# Changing a minibinder against a winged helix-turn-helix regulator

The target is a winged helix-turn-helix transcriptional regulator from Crassaminicella thermophila, possibly just one domain of it: MNRTLSKRQQQILDYIRKEIDEKGYPPTVREICNSVGLSSSSTVHGHLENLEKNGYIRRDSTKPRCIEIVEKENNKHIIVQASKDNIALGILKGDHILFEKNVSPKKDDIIAVRSNDRISFRKYTRSAKNILGVVEGVFRRV

The starting binder has 70 residues: ERREIVTAGAITARYVRGRFIFYIKTRDRRELRRSARRLPRRFARAAGASDRRRVRRFRRLARIFLRSQQ

Here is the predicted structure of the unmutated complex.
Amino acid sequence: MNRTLSKRQQQILDYIRKEIDEKGYPPTVREICNSVGLSSSSTVHGHLENLEKNGYIRRDSTKPRCIEIVEKENNKHIIVQASKDNIALGILKGDHILFEKNVSPKKDDIIAVRSNDRISFRKYTRSAKNILGVVEGVFRRV
Amino acid sequence: ERREIVTAGAITARYVRGRFIFYIKTRDRRELRRSARRLPRRFARAAGASDRRRVRRFRRLARIFLRSQQ
Repeated sequence: MNRTLSKRQQQILDYIRKEIDEKGYPPTVREICNSVGLSSSSTVHGHLENLEKNGYIRRDSTKPRCIEIVEKENNKHIIVQASKDNIALGILKGDHILFEKNVSPKKDDIIAVRSNDRISFRKYTRSAKNILGVVEGVFRRV
Repeated sequence: ERREIVTAGAITARYVRGRFIFYIKTRDRRELRRSARRLPRRFARAAGASDRRRVRRFRRLARIFLRSQQ
């Protein structure tokens, strides 16, 4: 339970997250009302305003399905921008490399390692020093 | 290892050897956000209902990236 969230606000946040994970799009306010047993949409709007104010969600339009979850556990993942090409790894300068911290690598994973206050990437074979995490995704502007 | 290619608007995503590669064709933040919102649905349909774990990873990665672009 978060210190800044009410029990009701936590229920709403959990429902929104569940629906996005399962359906691929956020619920409407009416659907939220029904799921948490509230008859008044004005009450749900108030909760959504608090969730937004406190940084748990974002709403950027008047569209019915506009709610986005702001993930609070982003310390599990880090994004860095590649400063140079590493063709053997399929990395190009300017790529945004996302890796998950504190994960044990497997053979042939791409790992992020710390070297002299810099982050570099290597293919994991059997051992490496200063492993920060395992690469999960590459974002490339083309 | 199976490769999957899914496109939504200005973003194409590939799944290769346990990692996702997202190719982004726009510098417009609104177009990027719109494309990224639609991409998980397209991926889920292509992956089928039985691959819900991979779909959840995909959604999580897309959300993390979008947040980093603010």

The binder's third strand pairs, backbone to backbone, with the target from Glu136 to Val142. Its second helix lies against the target's His77, Ile79, His96, Leu98 and Phe139, and reaches the acidic Asp21 and Glu71.

Every structure here is a model, and every outcome is computed rather than measured. Each trial changes the template, the best binder so far.

## The strand edge and the helix face

Trial 1. In what direction, if any, would Arg19→Glu + Arg60→Gln + Leu61→Glu move predicted binding?

Prediction: Sharply downward. In the template, strand residue Arg19 rests on the target's Ile110, while helix residues Arg60 and Leu61 lie by its Glu136, the leucine also touching Leu98. The variant has no reliable pose. Swapping positive charge for negative near the target's Asp108, Asp109 and Glu136 plausibly causes repulsion.

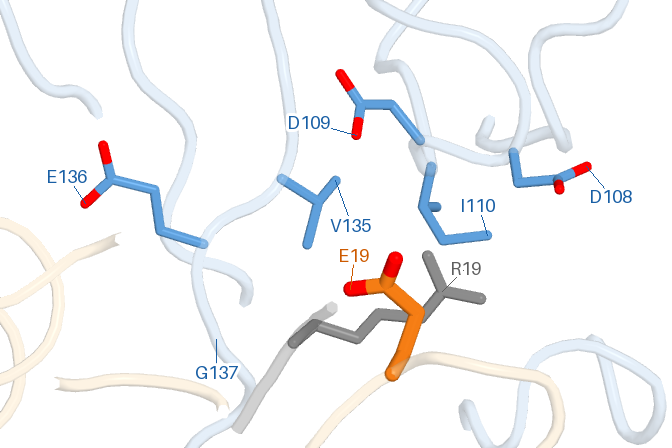
Arg19→Glu near the target's Asp109, Ile110 and Glu136, with the old side chain gray, the new one orange and target residues blue. Here and below, any dashes link polar atoms that lie close in one sampled model; some don't hold up in repeat predictions, and the text doesn't count them.

Trial 2. If we introduce Ile24→Val + Arg33→Asn, does predicted binding go down?

Prediction: No, it holds steady. Val24 keeps the strand's hydrogen bonds to the target's Arg140 and Val142, which need only backbone atoms. Position 33, in the first helix, loses just a glancing contact with the target's Glu68.

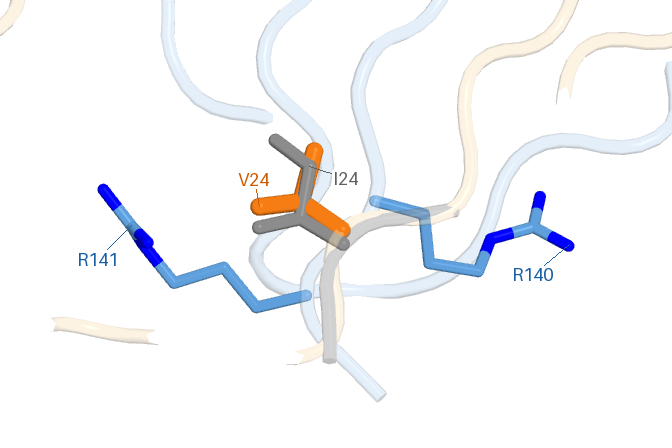
Ile24→Val beside the target's Arg140 and Arg141.

Trial 3. Is Leu61→Ser + Ile64→Asn expected to be affinity-enhancing, affinity-reducing or affinity-neutral?

Prediction: Affinity-reducing. Both original helix residues touch the target's Leu98, and Ile64 also covers its His77 and Ile79. With the replacements, no dependable pose emerges. Polar groups probably suit this largely hydrophobic patch poorly.

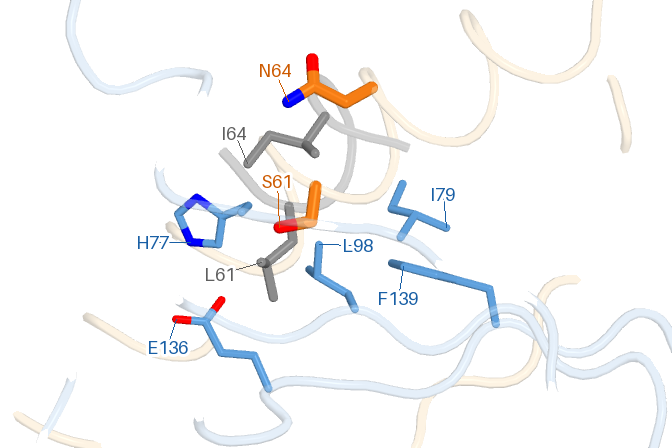
Leu61→Ser + Ile64→Asn facing the target's His77, Ile79 and Leu98.

Trial 4. How would you classify the predicted effect of Phe65→Tyr + Gln69→Asp: enhancing, reducing or neutral?

Prediction: Neutral. Tyrosine preserves the helix's aromatic contact with the target's His96 and Phe139. Where Gln69 only brushed the target, Asp69 forms a salt bridge with its Arg141, yet the pair brings no net gain.

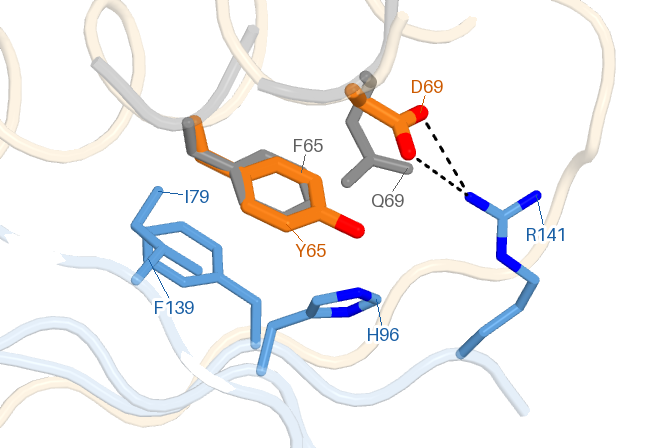
Phe65→Tyr + Gln69→Asp near the target's His96, Phe139 and Arg141.

Trial 5. Which way, if any, would Ile5→Thr + Ile21→Thr move predicted binding?

Prediction: Upward. Position 5, in the first strand, has no lasting target contact either way. Thr21, β-branched like isoleucine, still rests on the target's Val138. The pose shifts and binder Arg63 loses its salt bridge to the target's Asp21, so the contacts do not explain the gain. This variant becomes the template.

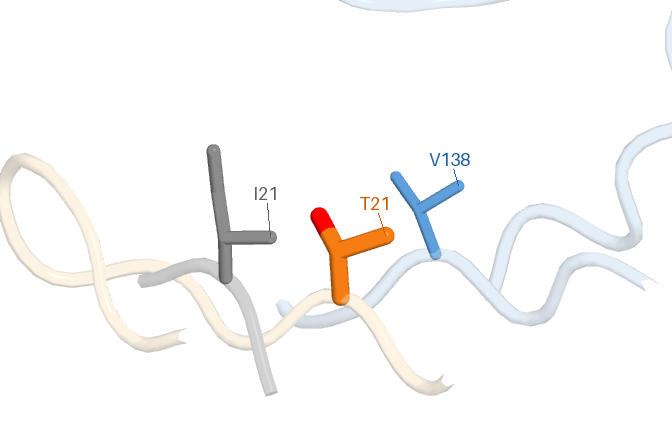
Ile21→Thr beside the target's Val138.

## The charged rim

Trial 6. Does predicted binding fall with Arg27→Tyr + Arg52→Leu + Arg67→Asn?

Prediction: Yes, it drops. Loop residue Tyr27 replaces a like-charge encounter with packing against the target's Arg141, and position 52 makes no steady contact. However, Asn67 gives up a salt bridge to the target's Glu73, binder Lys25 leaves Val142, and binder Gln69 loses its hydrogen bond to Arg141. These losses may matter together, but none is isolated.

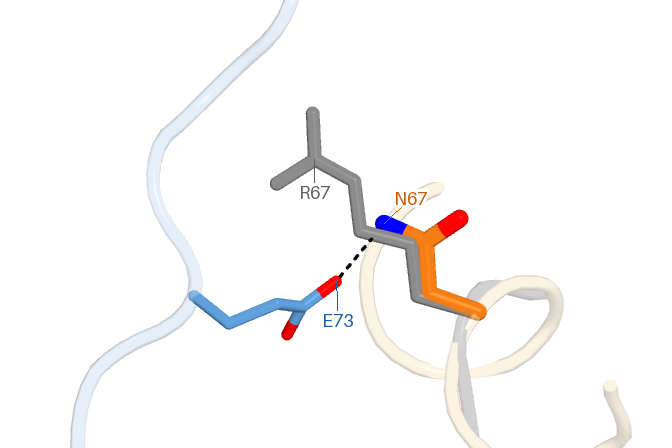
Arg67→Asn near the target's Glu73.

Trial 7. Where does Lys25→Leu + Arg56→Leu belong in the predictions: affinity-enhancing, affinity-reducing or affinity-neutral?

Prediction: Affinity-reducing. Loop position 25 stays against the target's Val142. On the helix, Arg56 donated a hydrogen bond to the backbone of the target's Ile20, whereas leucine merely leans on its Asp21. A nonpolar group seems a poor partner for that acidic spot.

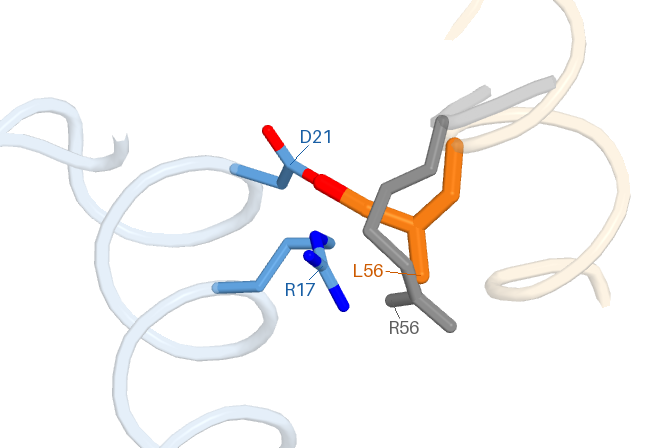
Arg56→Leu near the target's Arg17 and Asp21.

Trial 8. Would you class the modelled affinity of the Arg53→Lys + Arg57→Lys variant as enhanced, reduced or unchanged?

Prediction: Unchanged. Helix position 53 lets go of the target's Asp21 and Glu22, and position 57 trades its salt bridge with Glu136 for simple contact. Binder Arg63 regains its bridge to Asp21, which, with the conserved charge, may compensate.

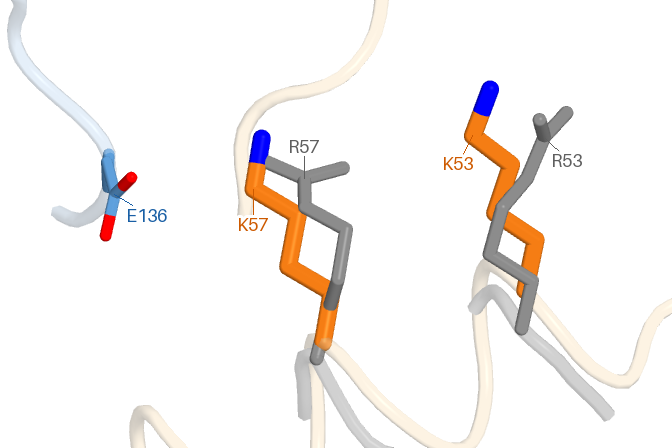
Arg53→Lys + Arg57→Lys, shown with the target's Glu136.

## Side chains on and beside the paired strand

Trial 9. In what direction, if any, would Phe20→Gln + Thr21→Leu push predicted binding?

Prediction: Far downward. Phe20 makes a backbone hydrogen bond with the target's Val138, and Thr21 sits against the same residue. Afterwards the binder cannot be placed with confidence. Losing an aromatic and a β-branched residue, both good strand formers, may unsettle the pairing.

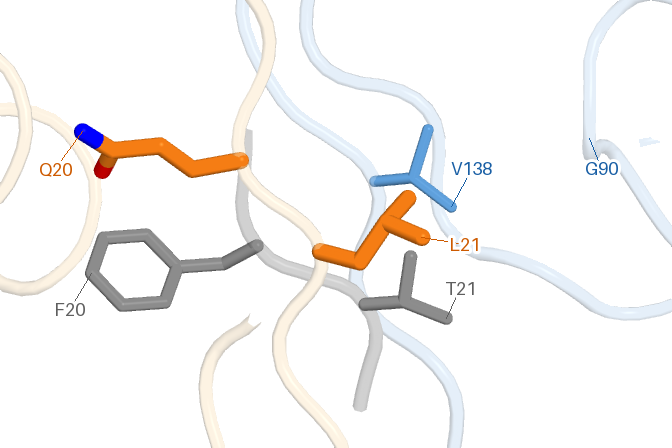
Phe20→Gln + Thr21→Leu near the target's Gly90 and Val138.

Trial 10. If we introduce Tyr23→Trp + Leu61→Trp, does predicted binding go down?

Prediction: Yes, it drops. Trp23 still meets the target's Arg140 and Val142, and Trp61 its Leu98 and Glu136. Binder Arg19 now touches Glu136, but binder Arg60 loses its salt bridge there. The bulky rings may disturb the fit.

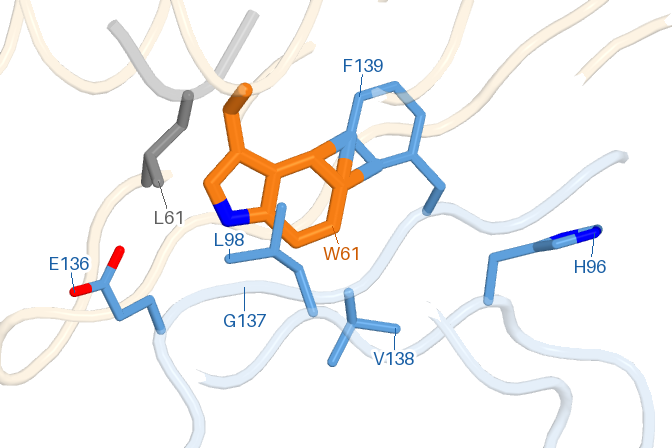
Leu61→Trp among the target's Leu98, Glu136 and Phe139.

Trial 11. Is Phe22→Val + Leu61→Tyr + Arg67→Asn predicted to enhance affinity, reduce it or leave it alone?

Prediction: Affinity-neutral. Val22 retains the backbone bonds to the target's Val138 and Arg140 and the contact with Phe139. Tyr61 keeps leucine's contacts and adds a hydrogen bond to the target's Glu136. Binder Thr21 leaves Val138, and Asn67 again forfeits the Glu73 bridge, which therefore looks dispensable here.

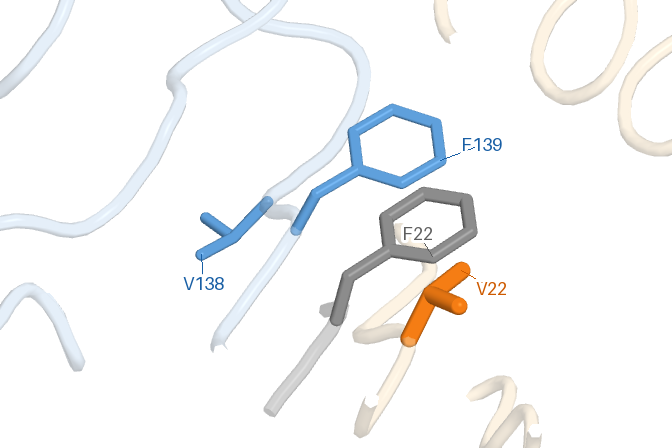
Phe22→Val beside the target's Val138 and Phe139.

Trial 12. How would you classify the Tyr23→Lys + Gln69→Arg variant's predicted affinity: enhanced, reduced or neutral?

Prediction: Reduced. Tyr23 lay against the target's Arg140, and Gln69 hydrogen-bonded to its Arg141. Each replacement sets a positive charge beside that same arginine. Repulsion probably outweighs a new hydrogen bond from binder Arg60 to the target's His77.

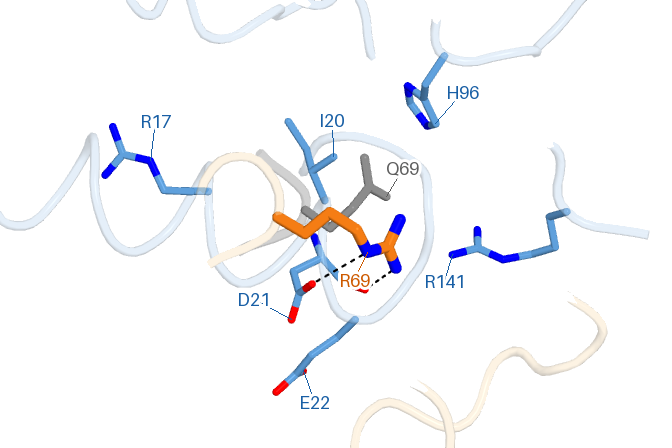
Gln69→Arg, shown with the target's His96 and Arg141.

Trial 13. Which way, if any, would Phe20→Met + Tyr23→Gln shift predicted binding?

Prediction: Downward. Met20 maintains the pairing with the target's Val138 and adds a backbone bond to Glu136. Gln23 keeps the target's Val142 but no longer covers Arg140, and binder Arg63 approaches the like-charged target Arg58. Weaker side-chain packing could be responsible.

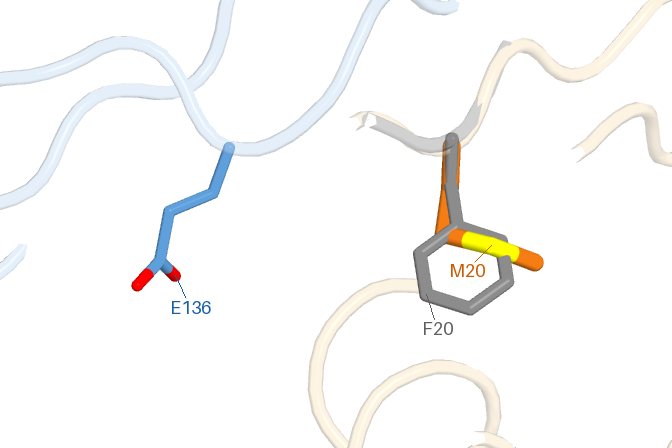
Phe20→Met beside the target's Glu136.

## The flanking loops and the second helix

Trial 14. Does predicted binding go down with Arg27→Pro + Leu61→Ala?

Prediction: No, it goes up. Proline removes the loop's positive charge from beside the target's Arg141. Ala61 gives up the target's Leu98 and Glu136 and only grazes Phe139, while binder Arg19 gains a hydrogen bond to the backbone of the target's Asp108. Less repulsion or less bulk might help, though Tyr27 also removed that charge in a losing variant. Both changes enter the template.

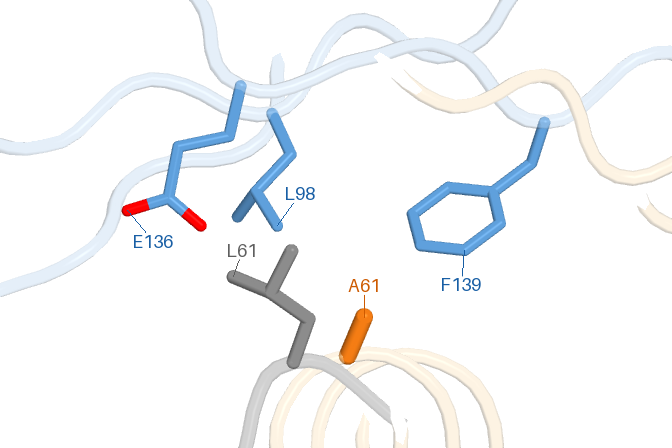
Leu61→Ala near the target's Leu98, Glu136 and Phe139.

Trial 15. How should we categorise the expected effect of Gly18→Arg + Tyr23→Leu + Arg29→Leu: enhancing, reducing or neutral?

Prediction: Affinity-enhancing. Loop residue Gly18 hardly reached the target, but arginine forms a salt bridge with its Asp109 and hydrogen-bonds to its Lys107 backbone. Leu23 preserves the contacts with the target's Arg140 and Val142, and position 29 stays out of contact. Binder Phe65 and Ser68 also settle on the target's Ile79. Arg18 is a plausible contributor, though never tested alone. All three changes are carried forward.

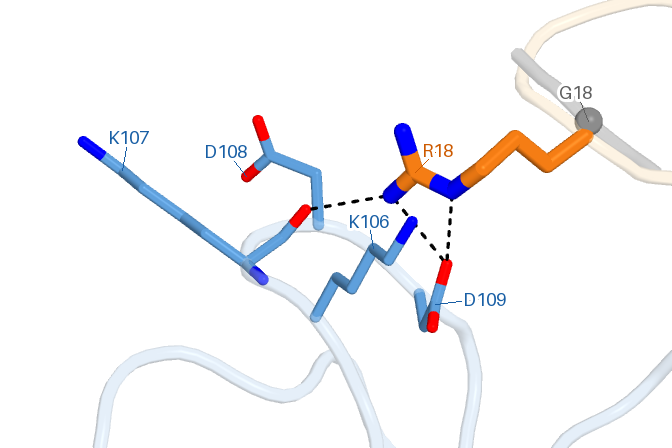
Gly18→Arg beside the target's Lys106, Lys107, Asp108 and Asp109.

Trial 16. Is the Phe20→Tyr + Phe22→Ile variant predicted to be affinity-enhancing, affinity-reducing or neutral?

Prediction: Affinity-reducing. The backbone pairing survives, and Ile22 still touches the target's Phe139. But Tyr20 lacks phenylalanine's packing against the target's Glu136, binder Arg57 leaves that residue too, and binder Ser68 leaves Ile79. Since valine was tolerated at 22, suspicion falls tentatively on position 20.

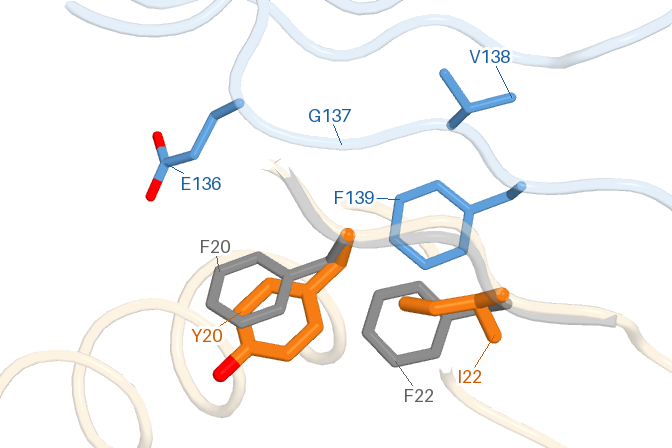
Phe22→Ile + Phe20→Tyr along the target's Glu136 to Phe139.

Trial 17. In what direction, if any, would Ala62→Leu move predicted binding?

Prediction: Upward. Helix residue Ala62 had no steady target contact, and leucine just reaches the target's Phe139. Binder Arg56 gains contact with the target's Asp21, while binder Ser68 loses Ile79. This lone change earns the credit, although such light contact hardly explains it; leucine may help seat the helix. It joins the template.

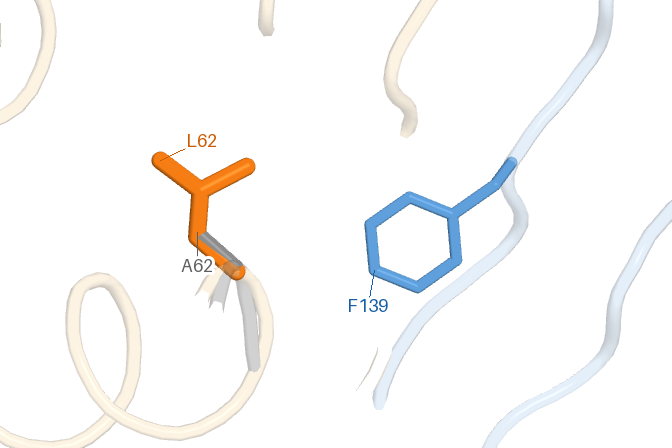
Ala62→Leu near the target's Phe139.

Trial 18. If we introduce Gln69→Phe, does predicted binding go down?

Prediction: Yes, it drops. Near the helix tip, Gln69 hydrogen-bonds to the target's His96 and Arg141, whereas phenylalanine can only lie against Arg141. Binder Phe65 also slips off the target's Ile79. The spot apparently prefers a hydrogen-bond acceptor, consistent with aspartate being tolerated earlier.

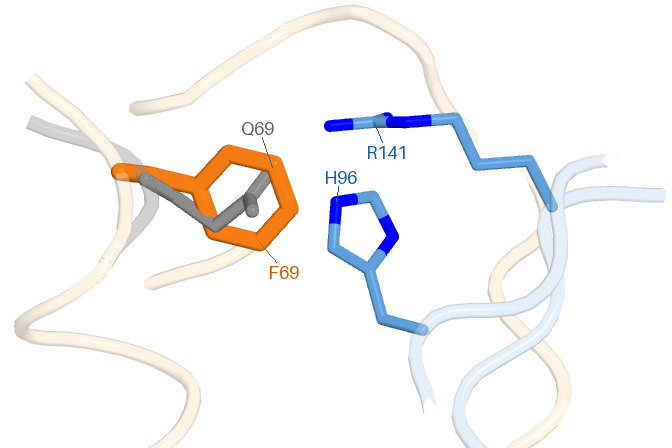
Gln69→Phe beside the target's His96 and Arg141.

## The whole interface

The best design comes from trial 17, with a confidently modelled interface and predicted binding far better than the start's. It carries Ile5→Thr + Gly18→Arg + Ile21→Thr + Tyr23→Leu + Arg27→Pro + Arg29→Leu + Leu61→Ala + Ala62→Leu.

Its sequence is: ERRETVTAGAITARYVRRRFTFLIKTPDLRELRRSARRLPRRFARAAGASDRRRVRRFRRALRIFLRSQQ

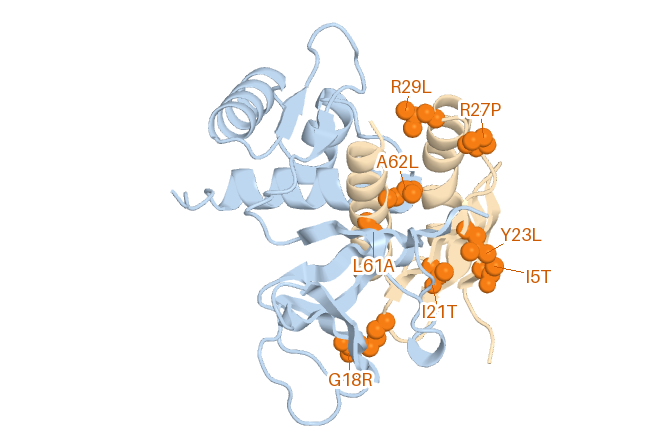
The final complex, with the target pale blue, the binder pale orange and side chains that differ from the start as orange spheres.

What does this target want? The predictions favor a binder strand paired with its Glu136 to Val142 through positions 20, 22 and 24. They favor phenylalanine at 20, hydrophobic strand formers at 22 and 24, and leucine or tyrosine at 23 against the target's Arg140.

On the helix, they favor Ile64 and an aromatic residue at 65 over the target's His77, Ile79, His96, Leu98 and Phe139, with leucine at 62. Alanine suffices at 61. At the edges, they favor arginine at 18 for the target's Asp109, at 56 for Asp21, and positive charge at 57 and 60 for Glu136, with a hydrogen-bond acceptor at 69 for Arg141.

Mostly from combined changes, the predictions discourage acids at binder positions 19 and 61, small polar residues at 61 and 64, tryptophans at 23 and 61, and positive charge facing the target's Arg140 and Arg141.